Reshaping a nanobody against a FliL family protein

A glutamate projects from a helix at one end of this site, offering a negative charge beside an exposed strand edge. The target is a flagellar basal body-associated FliL family protein from Gammaproteobacteria, possibly one domain of it. Every structure and binding verdict here comes from computation, not measurement.

Target sequence: YVQVRIDIMVMSQQDLSVVEHHQPLIRDAVIELLSKQTEDTLKSLSGREDLRKTLVTTLNETLLPETGKTIIADLLFTKYLYQ

Starting nanobody: EVQLQASGGGLVQAGGSLRLSCAASGRGASSYNVAWFRQAPGKEREFVTAINWRGDSTSYTDSVKGRFTISRDNAKNTVYLEMNSLKPEDTAVYYCATFLSTSTNPELARRGPKYWGQGTQVTVSS

Predicted starting complex, target first:
Amino acid sequence: YVQVRIDIMVMSQQDLSVVEHHQPLIRDAVIELLSKQTEDTLKSLSGREDLRKTLVTTLNETLLPETGKTIIADLLFTKYLYQ
Amino acid sequence: EVQLQASGGGLVQAGGSLRLSCAASGRGASSYNVAWFRQAPGKEREFVTAINWRGDSTSYTDSVKGRFTISRDNAKNTVYLEMNSLKPEDTAVYYCATFLSTSTNPELARRGPKYWGQGTQVTVSS
């Protein structure tokens, strides 16, 4: 299994509170995306970079109906442990 | 856009203390992150400490841990940097700036500032 911690960069200062407000939706989207990945993808550096980019897209798509805009600019895995 | 202004610098003897202030104004002043940076003559600006907009997450560069404390006062829209046990190597211009990450991770805090404004000079004599 994999343990991840994600730090999110937003588009504006006002978006910081929006991300906090939607943390349950963000968490669920992250879990769902990770559950679909192969072991090889989760263990490789190139797979992690692809996952990072896909997460930014997925989270913005997930949040768009709720927020009406793209609010996530980037993200970083600050904890990434595969066992 | 949030504008930040650092103040409170001065001349202090080694071992002394100072408190810096970072006052916020402009649009978004109720939900802004703050990081402190410093720049000594002839050196690059370096990260010192950060606090998130809620005040519940902080981070410090190793050289200041245990000596510096960052805090915020929501009623005054002001972030403070308490500097204790000051050393000559703390001599620098100190700047505060906003950043746009959900955590106080120094790597992400460095990515935020586009505008630095005027800093406040701290001089620590031996």

Numbering runs sequentially along each chain, not by an antibody scheme. The binder's CDR3 loop pairs backbone to backbone with target Ile8 and Val10, while CDR2 meets the helix bearing that glutamate, Glu20. Each trial mutates the working design, the best so far, and is compared with it.

Q: Binder Tyr32 grazes target Gln13, Arg54 forms a salt bridge with target Glu20, and Leu100 rests against target Val10, Ser12 and Gln13. Should I expect Y32T/R54N/L100W to change binding?

A: Yes, for the worse, in the prediction. No reliable pose emerges. Losing the charge or crowding the strand with tryptophan could be responsible.

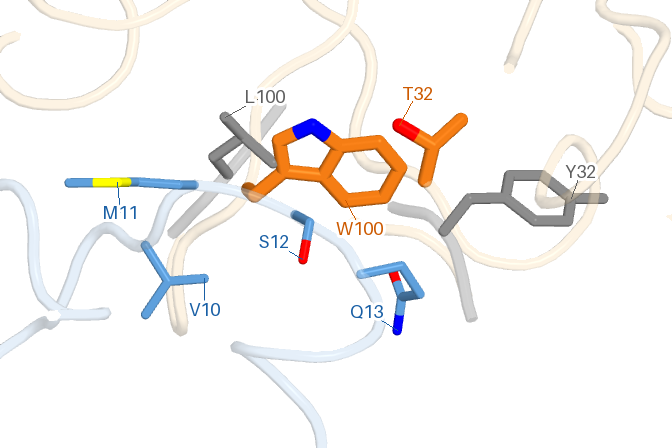
L100W and Y32T near target Val10 and Gln13, with old side chains gray, new ones orange and target residues blue. Here and below, any dashes link polar atoms that lie close in one sampled model; the text follows the consensus of the predictions, so the two can differ.

Q: Binder Gly28 has no steady contact, and Arg54 pairs with target Glu20. Does G28A/R54K improve or worsen predicted binding?

A: It improves it, and both mutations are kept. Lys54 preserves the salt bridge and Ala28 finds no steady partner, so the contacts leave the gain unexplained.

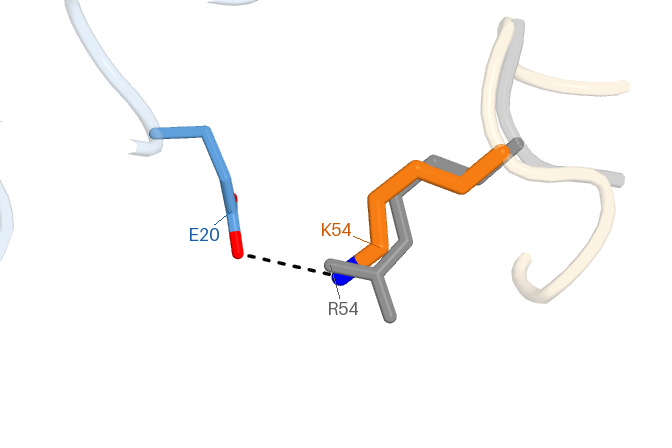
R54K beside target Glu20.

Q: Binder Trp53 covers target Leu16, Ser17 and Glu20, Lys54 pairs with that glutamate, and Thr104 lacks a steady partner. Would W53S/K54R/T104V hold the target more firmly?

A: No, far less firmly, as modelled. The pose is uncertain, but serine may be too short to reach the helix.

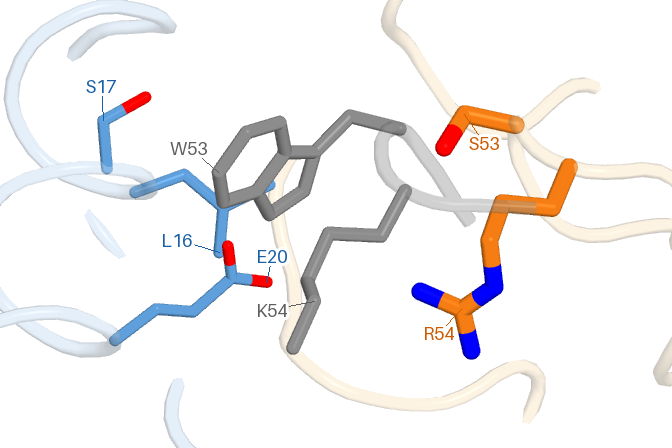
W53S and K54R with target Leu16, Ser17 and Glu20.

Q: Binder Trp53 lies on the helix, and Ser103 hydrogen-bonds to target Asp7. Does W53G/S103Q bring stronger binding?

A: No, predicted binding weakens. Gln103 reaches target Ile6's backbone and binder Thr102 gains bonds to Asp7, but Gly53 loses the helix and hydrogen bonds to target Gln13 disappear. Gains along the strand apparently cannot cover those losses.

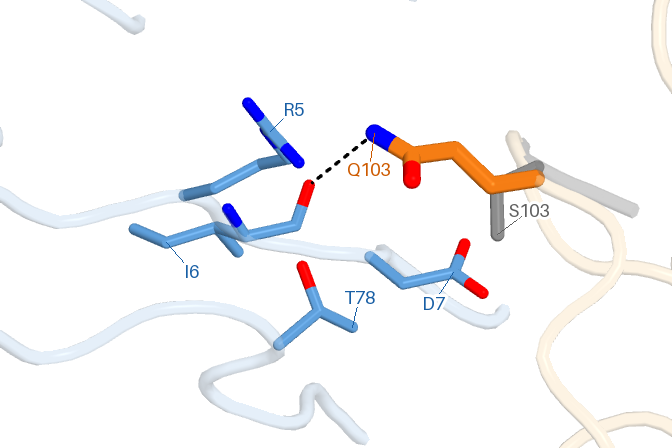
S103Q near target Ile6 and Asp7.

Q: Binder Trp53 and Lys54 meet the helix, while Asn105 brushes target Asp7, Leu76 and Thr78. What is the predicted consequence of W53R/K54R/N105E?

A: Improvement. All three mutations carry forward. Arg53 still lies against target Leu16, but also hydrogen-bonds to Ser17 and the Gln13 backbone, and joins binder Arg54 in pairing with Glu20. Glu105 settles against target Thr78, and binder Thr102 bonds to target Asp7, although other bonds to Gln13 are lost. Arginine's long stem and charged tip plausibly suit this partly greasy, partly acidic helix, though its contribution is not isolated.

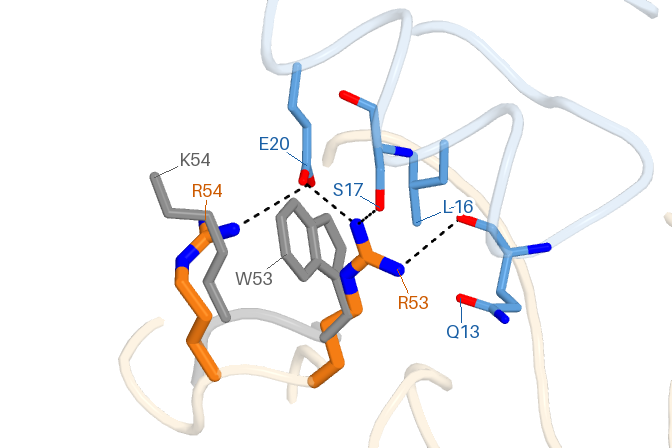
W53R and K54R with target Gln13, Leu16, Ser17 and Glu20.

Q: Binder Arg53 and Arg54 pair with target Glu20, and Leu108 touches target Asp7 and Leu76. What affinity change is expected for R53Y/R54Y/L108M?

A: A large decrease. Met108 extends to target Ile8 and Met9, but Tyr53 has no steady contact and Tyr54 only skims Glu20. Losing the salt bridges probably outweighs the added packing.

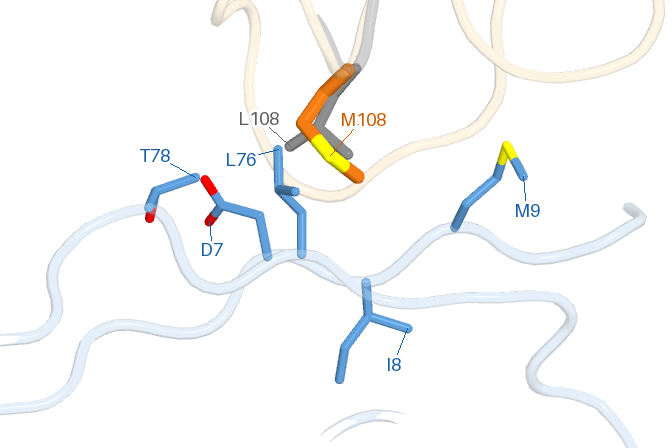
L108M among target Asp7, Ile8, Met9 and Leu76.

Q: Binder Ser31 touches target Gln13, and Thr102 hydrogen-bonds to target Asp7 and the Ile8 backbone. Should I expect S31Y/T102V to leave binding intact or change it?

A: Change it, much for the worse, with no dependable pose predicted. Valine resembles threonine in shape but lacks its hydrogen-bonding hydroxyl, a likely cost. Tyrosine's bulk may also interfere.

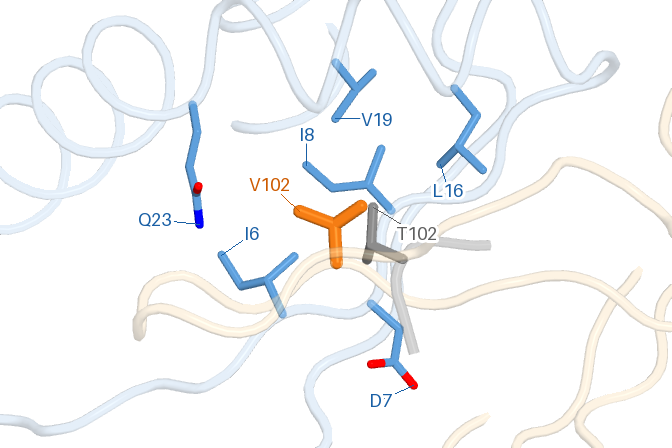
T102V near target Asp7 and Ile8.

Q: Binder Ser31 meets target Gln13, Glu107 leans on target Leu76, and Arg111 forms a salt bridge with target Asp74. Does S31L/E107Y/R111D improve or worsen binding?

A: It greatly worsens predicted binding, and the placement is unclear. Asp111 would put like charges together at Asp74, which may explain part of the loss.

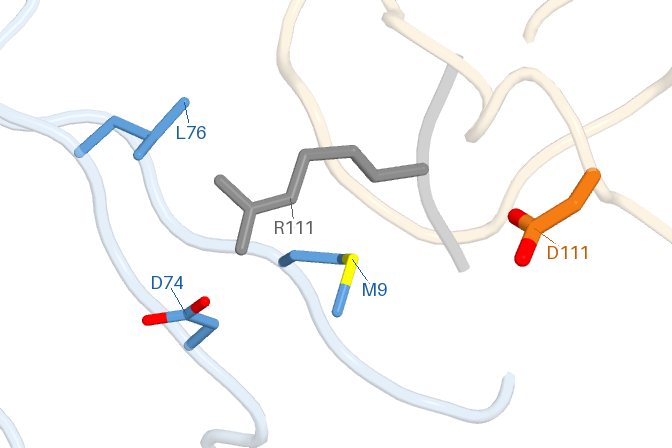
R111D with target Met9, Asp74 and Leu76.

Q: Binder Ser31 and Tyr32 both rest on target Gln13. With S31G/Y32T, would the binder hold on more firmly?

A: No, the modelled hold is far weaker. Both smaller residues scarcely reach Gln13, and binder Arg53 loses its hydrogen bonds to the helix, as Thr102 does to target Asp7. These CDR1 side chains may help seat the neighbouring loops.

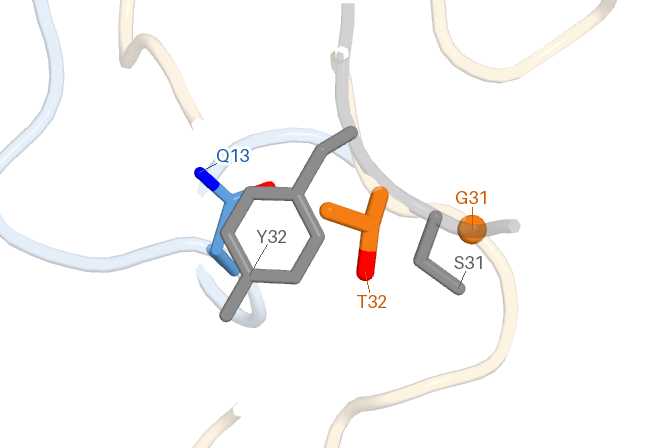
Y32T and S31G beside target Gln13.

Q: Binder Asn33 grazes target Leu16, and Glu107 touches target Leu76. Does N33F/E107A bind more strongly than the working design?

A: No, computed binding weakens sharply, and no trustworthy pose shows why. Phenylalanine may not fit, or alanine may give up useful packing.

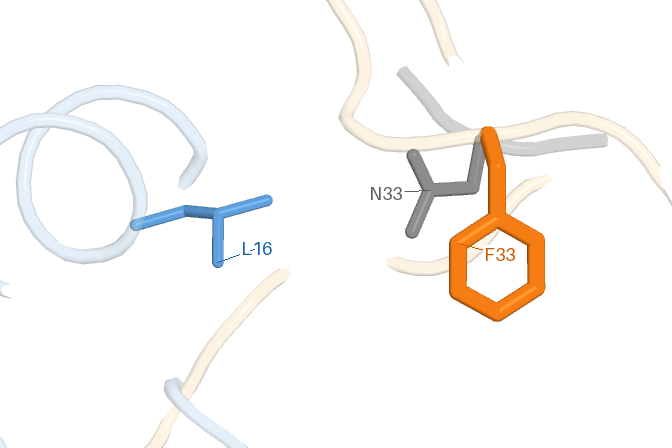
N33F beside target Leu16.

Q: Binder Arg53 spans the helix from target Gln13 to Glu20, while Ser101 brushes target Ile8, Met9 and Leu16. Briefly, what is predicted for R53K/S101D?

A: Steep decline, with the pose unresolved. Lysine keeps the charge but offers less hydrogen bonding than arginine, and aspartate brings charge near greasy residues. Either could hurt.

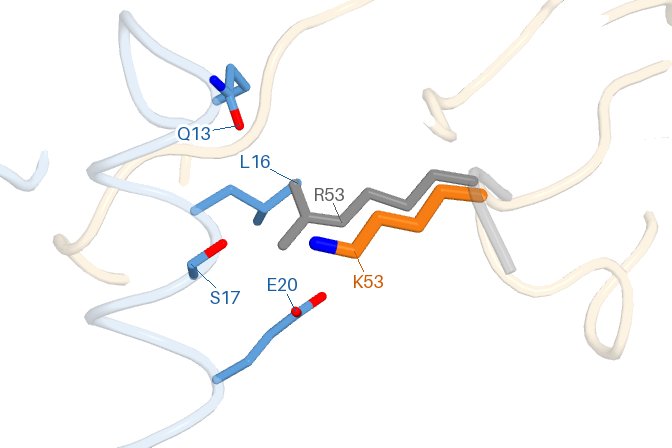
R53K with target Gln13, Leu16, Ser17 and Glu20.

Q: Binder Arg53 bonds to the helix, and Pro113 sits against target Met11. What is the expected affinity change for R53W/P113A?

A: A large decrease. Trp53 only skims target Leu16 and Glu20, and Ala113 loses Met11, although binder Ser101 and Leu108 gain packing against target Met9. The missing arginine bonds are a likely cause.

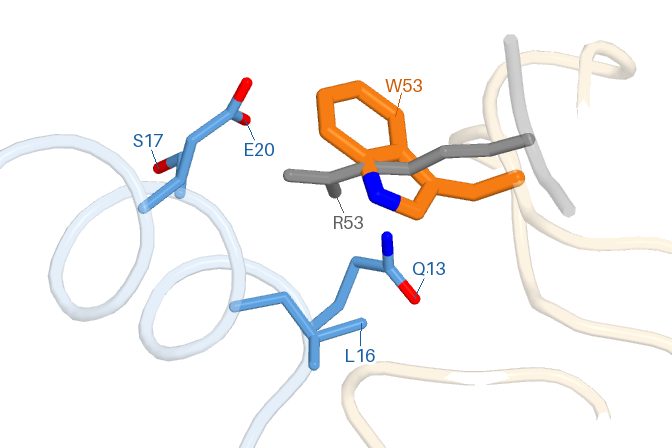
R53W near target Leu16, Ser17 and Glu20.

Q: Binder Leu100 pairs with target Val10 and touches Ser12 and Gln13, Glu107 meets target Leu76, and Gly112 grazes target Met9. Should I expect L100G/E107D/G112D to alter binding?

A: Yes, the prediction is far worse and yields no convincing pose. Glycine can still make backbone bonds, but removing leucine may loosen the paired strand. The aspartates could contribute too.

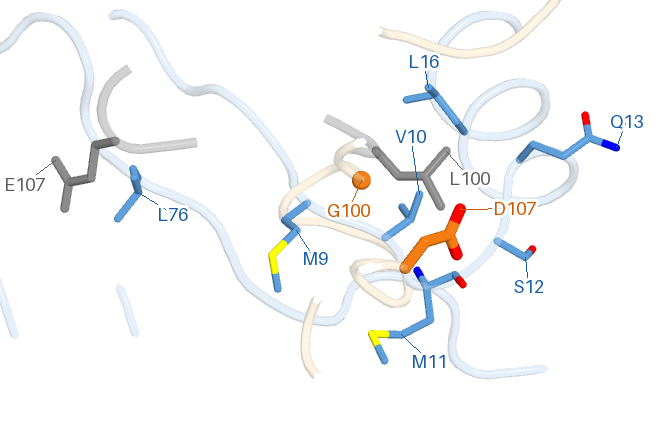
L100G and E107D with target Val10, Gln13 and Leu76.

Q: Binder Thr104 has no steady contact, and Pro113 touches target Met11. Does T104V/P113A improve or worsen predicted binding?

A: It improves it, and both mutations join the working design. Neither new residue steadily touches the target. Binder Ser101 and Leu108 gain packing against target Met9, while some is lost at target Asp7, Val10 and Gln13. CDR3 may settle differently, but the contacts give no clear explanation. Since P113A is tolerated here, R53W probably drives the loss with R53W/P113A.

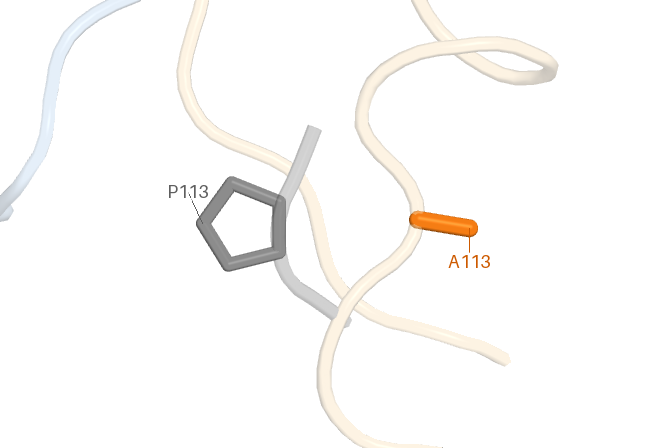
P113A, with no target residue near enough to draw.

Q: Binder Arg53 bonds to target Gln13, Ser17 and Glu20, and Ser103 to target Asp7. Would R53M/S103T give a firmer hold?

A: No, a much looser one is predicted. Thr103 still hydrogen-bonds to Asp7, whereas Met53 merely brushes target Leu16. This suggests that length without arginine's polar tip is insufficient.

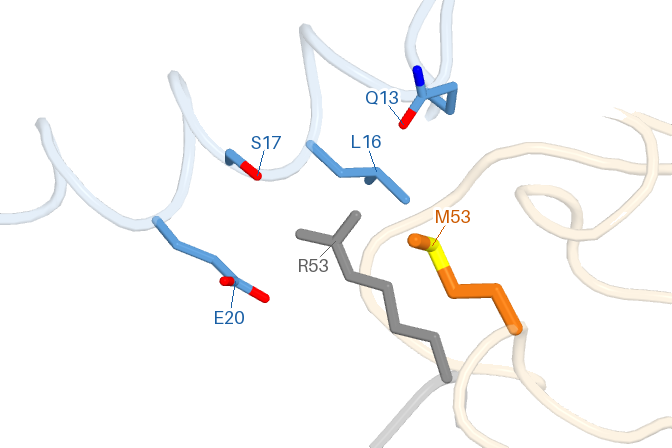
R53M with target Gln13, Leu16, Ser17 and Glu20.

Q: Binder Arg53 grips the helix, Leu108 and Arg111 lie against target Met9 and Leu76, and Arg111 pairs with target Asp74. Does R53N/L108K/R111I strengthen binding?

A: No, modelled binding falls steeply, and the pose is in doubt. Plausible costs are the salt bridges these arginines supply and a new charge on a hydrophobic patch.

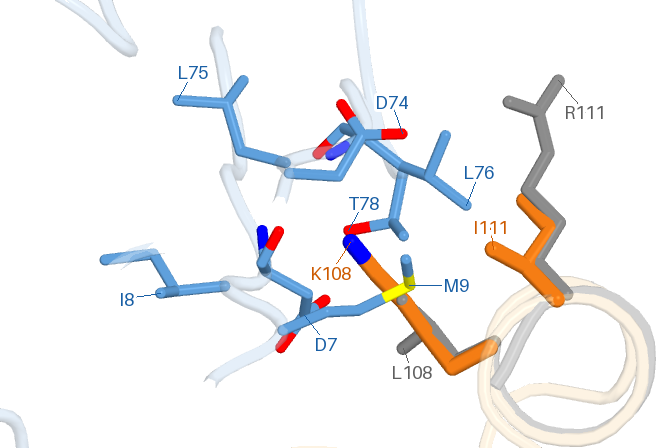
L108K and R111I near target Met9, Asp74 and Leu76.

Q: Binder Ser31 and Leu100 touch target Gln13, while Glu105 meets target Thr78 and now pairs with target Arg5. In short, what is predicted for S31H/L100V/E105Y?

A: Sharp decline. His31 keeps Gln13, and Val100 keeps its backbone bond but now packs against target Val10 and Leu16. Tyr105 lies on target Leu76 and Thr78 without the salt bridge. Binder Arg53 loses its hydrogen bonds and Leu16 packing, so part of the harm may be indirect.

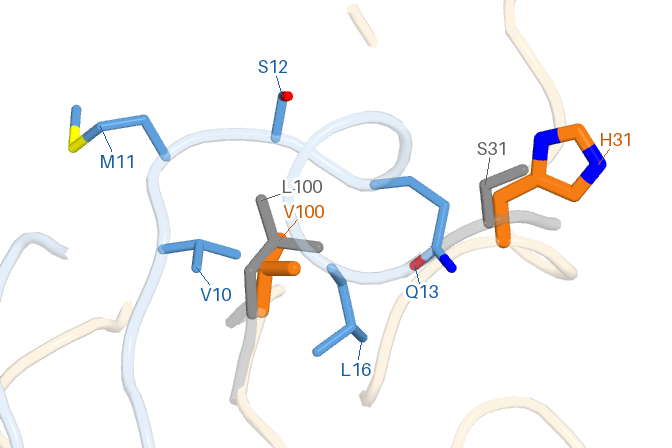
L100V and S31H with target Val10, Gln13 and Leu16.

Q: Binder Ala28 now touches target Gln13, Arg53 pairs with target Glu20, and Ser103 bonds to target Asp7. What affinity change is expected for A28I/R53E/S103R?

A: A large decrease, with no credible pose. Glu53 probably repels Glu20, and the other two side chains may be too bulky.

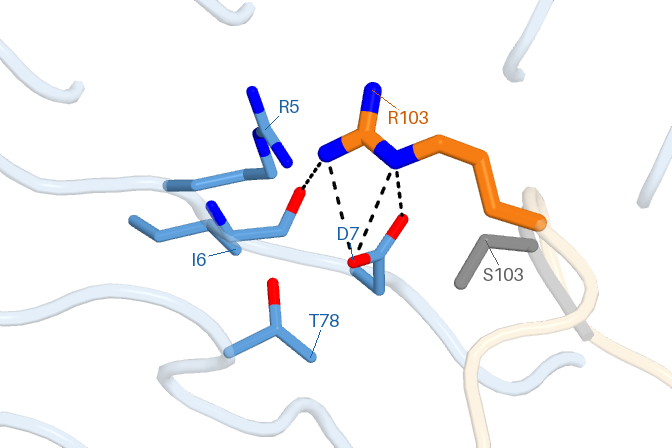
S103R near target Arg5 and Asp7.

The best design overall carries G28A/W53R/T104V/N105E/P113A, with position 54 back at its original arginine. It is predicted to bind far better than the start, and its interface is modelled with confidence.

Final sequence: EVQLQASGGGLVQAGGSLRLSCAASGRAASSYNVAWFRQAPGKEREFVTAINRRGDSTSYTDSVKGRFTISRDNAKNTVYLEMNSLKPEDTAVYYCATFLSTSVEPELARRGAKYWGQGTQVTVSS

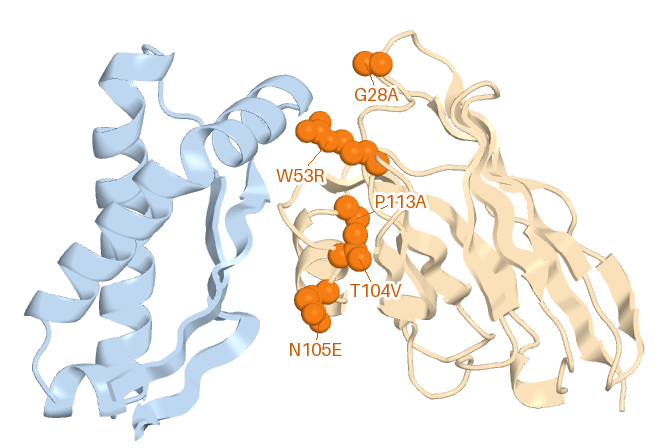
The final complex, with the target pale blue, the binder pale orange and side chains that differ from the start as orange spheres.

The predictions favor a binder that holds helix and strand together. At the helix, they favor binder Arg53 reaching target Gln13, Leu16, Ser17 and Glu20, with a positive neighbour at 54. Along the strand, they favor binder Leu100 and Thr102 pairing with target Val10 and Ile8, and small hydroxyl side chains at 102 and 103 facing target Asp7. Hydrophobic binder Leu108 covers target Met9 and Leu76, while binder Arg111 and Glu105 complement target Asp74 and Arg5.

The predictions disfavor replacing binder Arg53, shrinking Leu100 or the Ser31 and Tyr32 pair, removing Thr102's hydroxyl, and placing acids opposite target Glu20 or Asp74. Because every trial combines mutations, these preferences for individual positions remain inferences.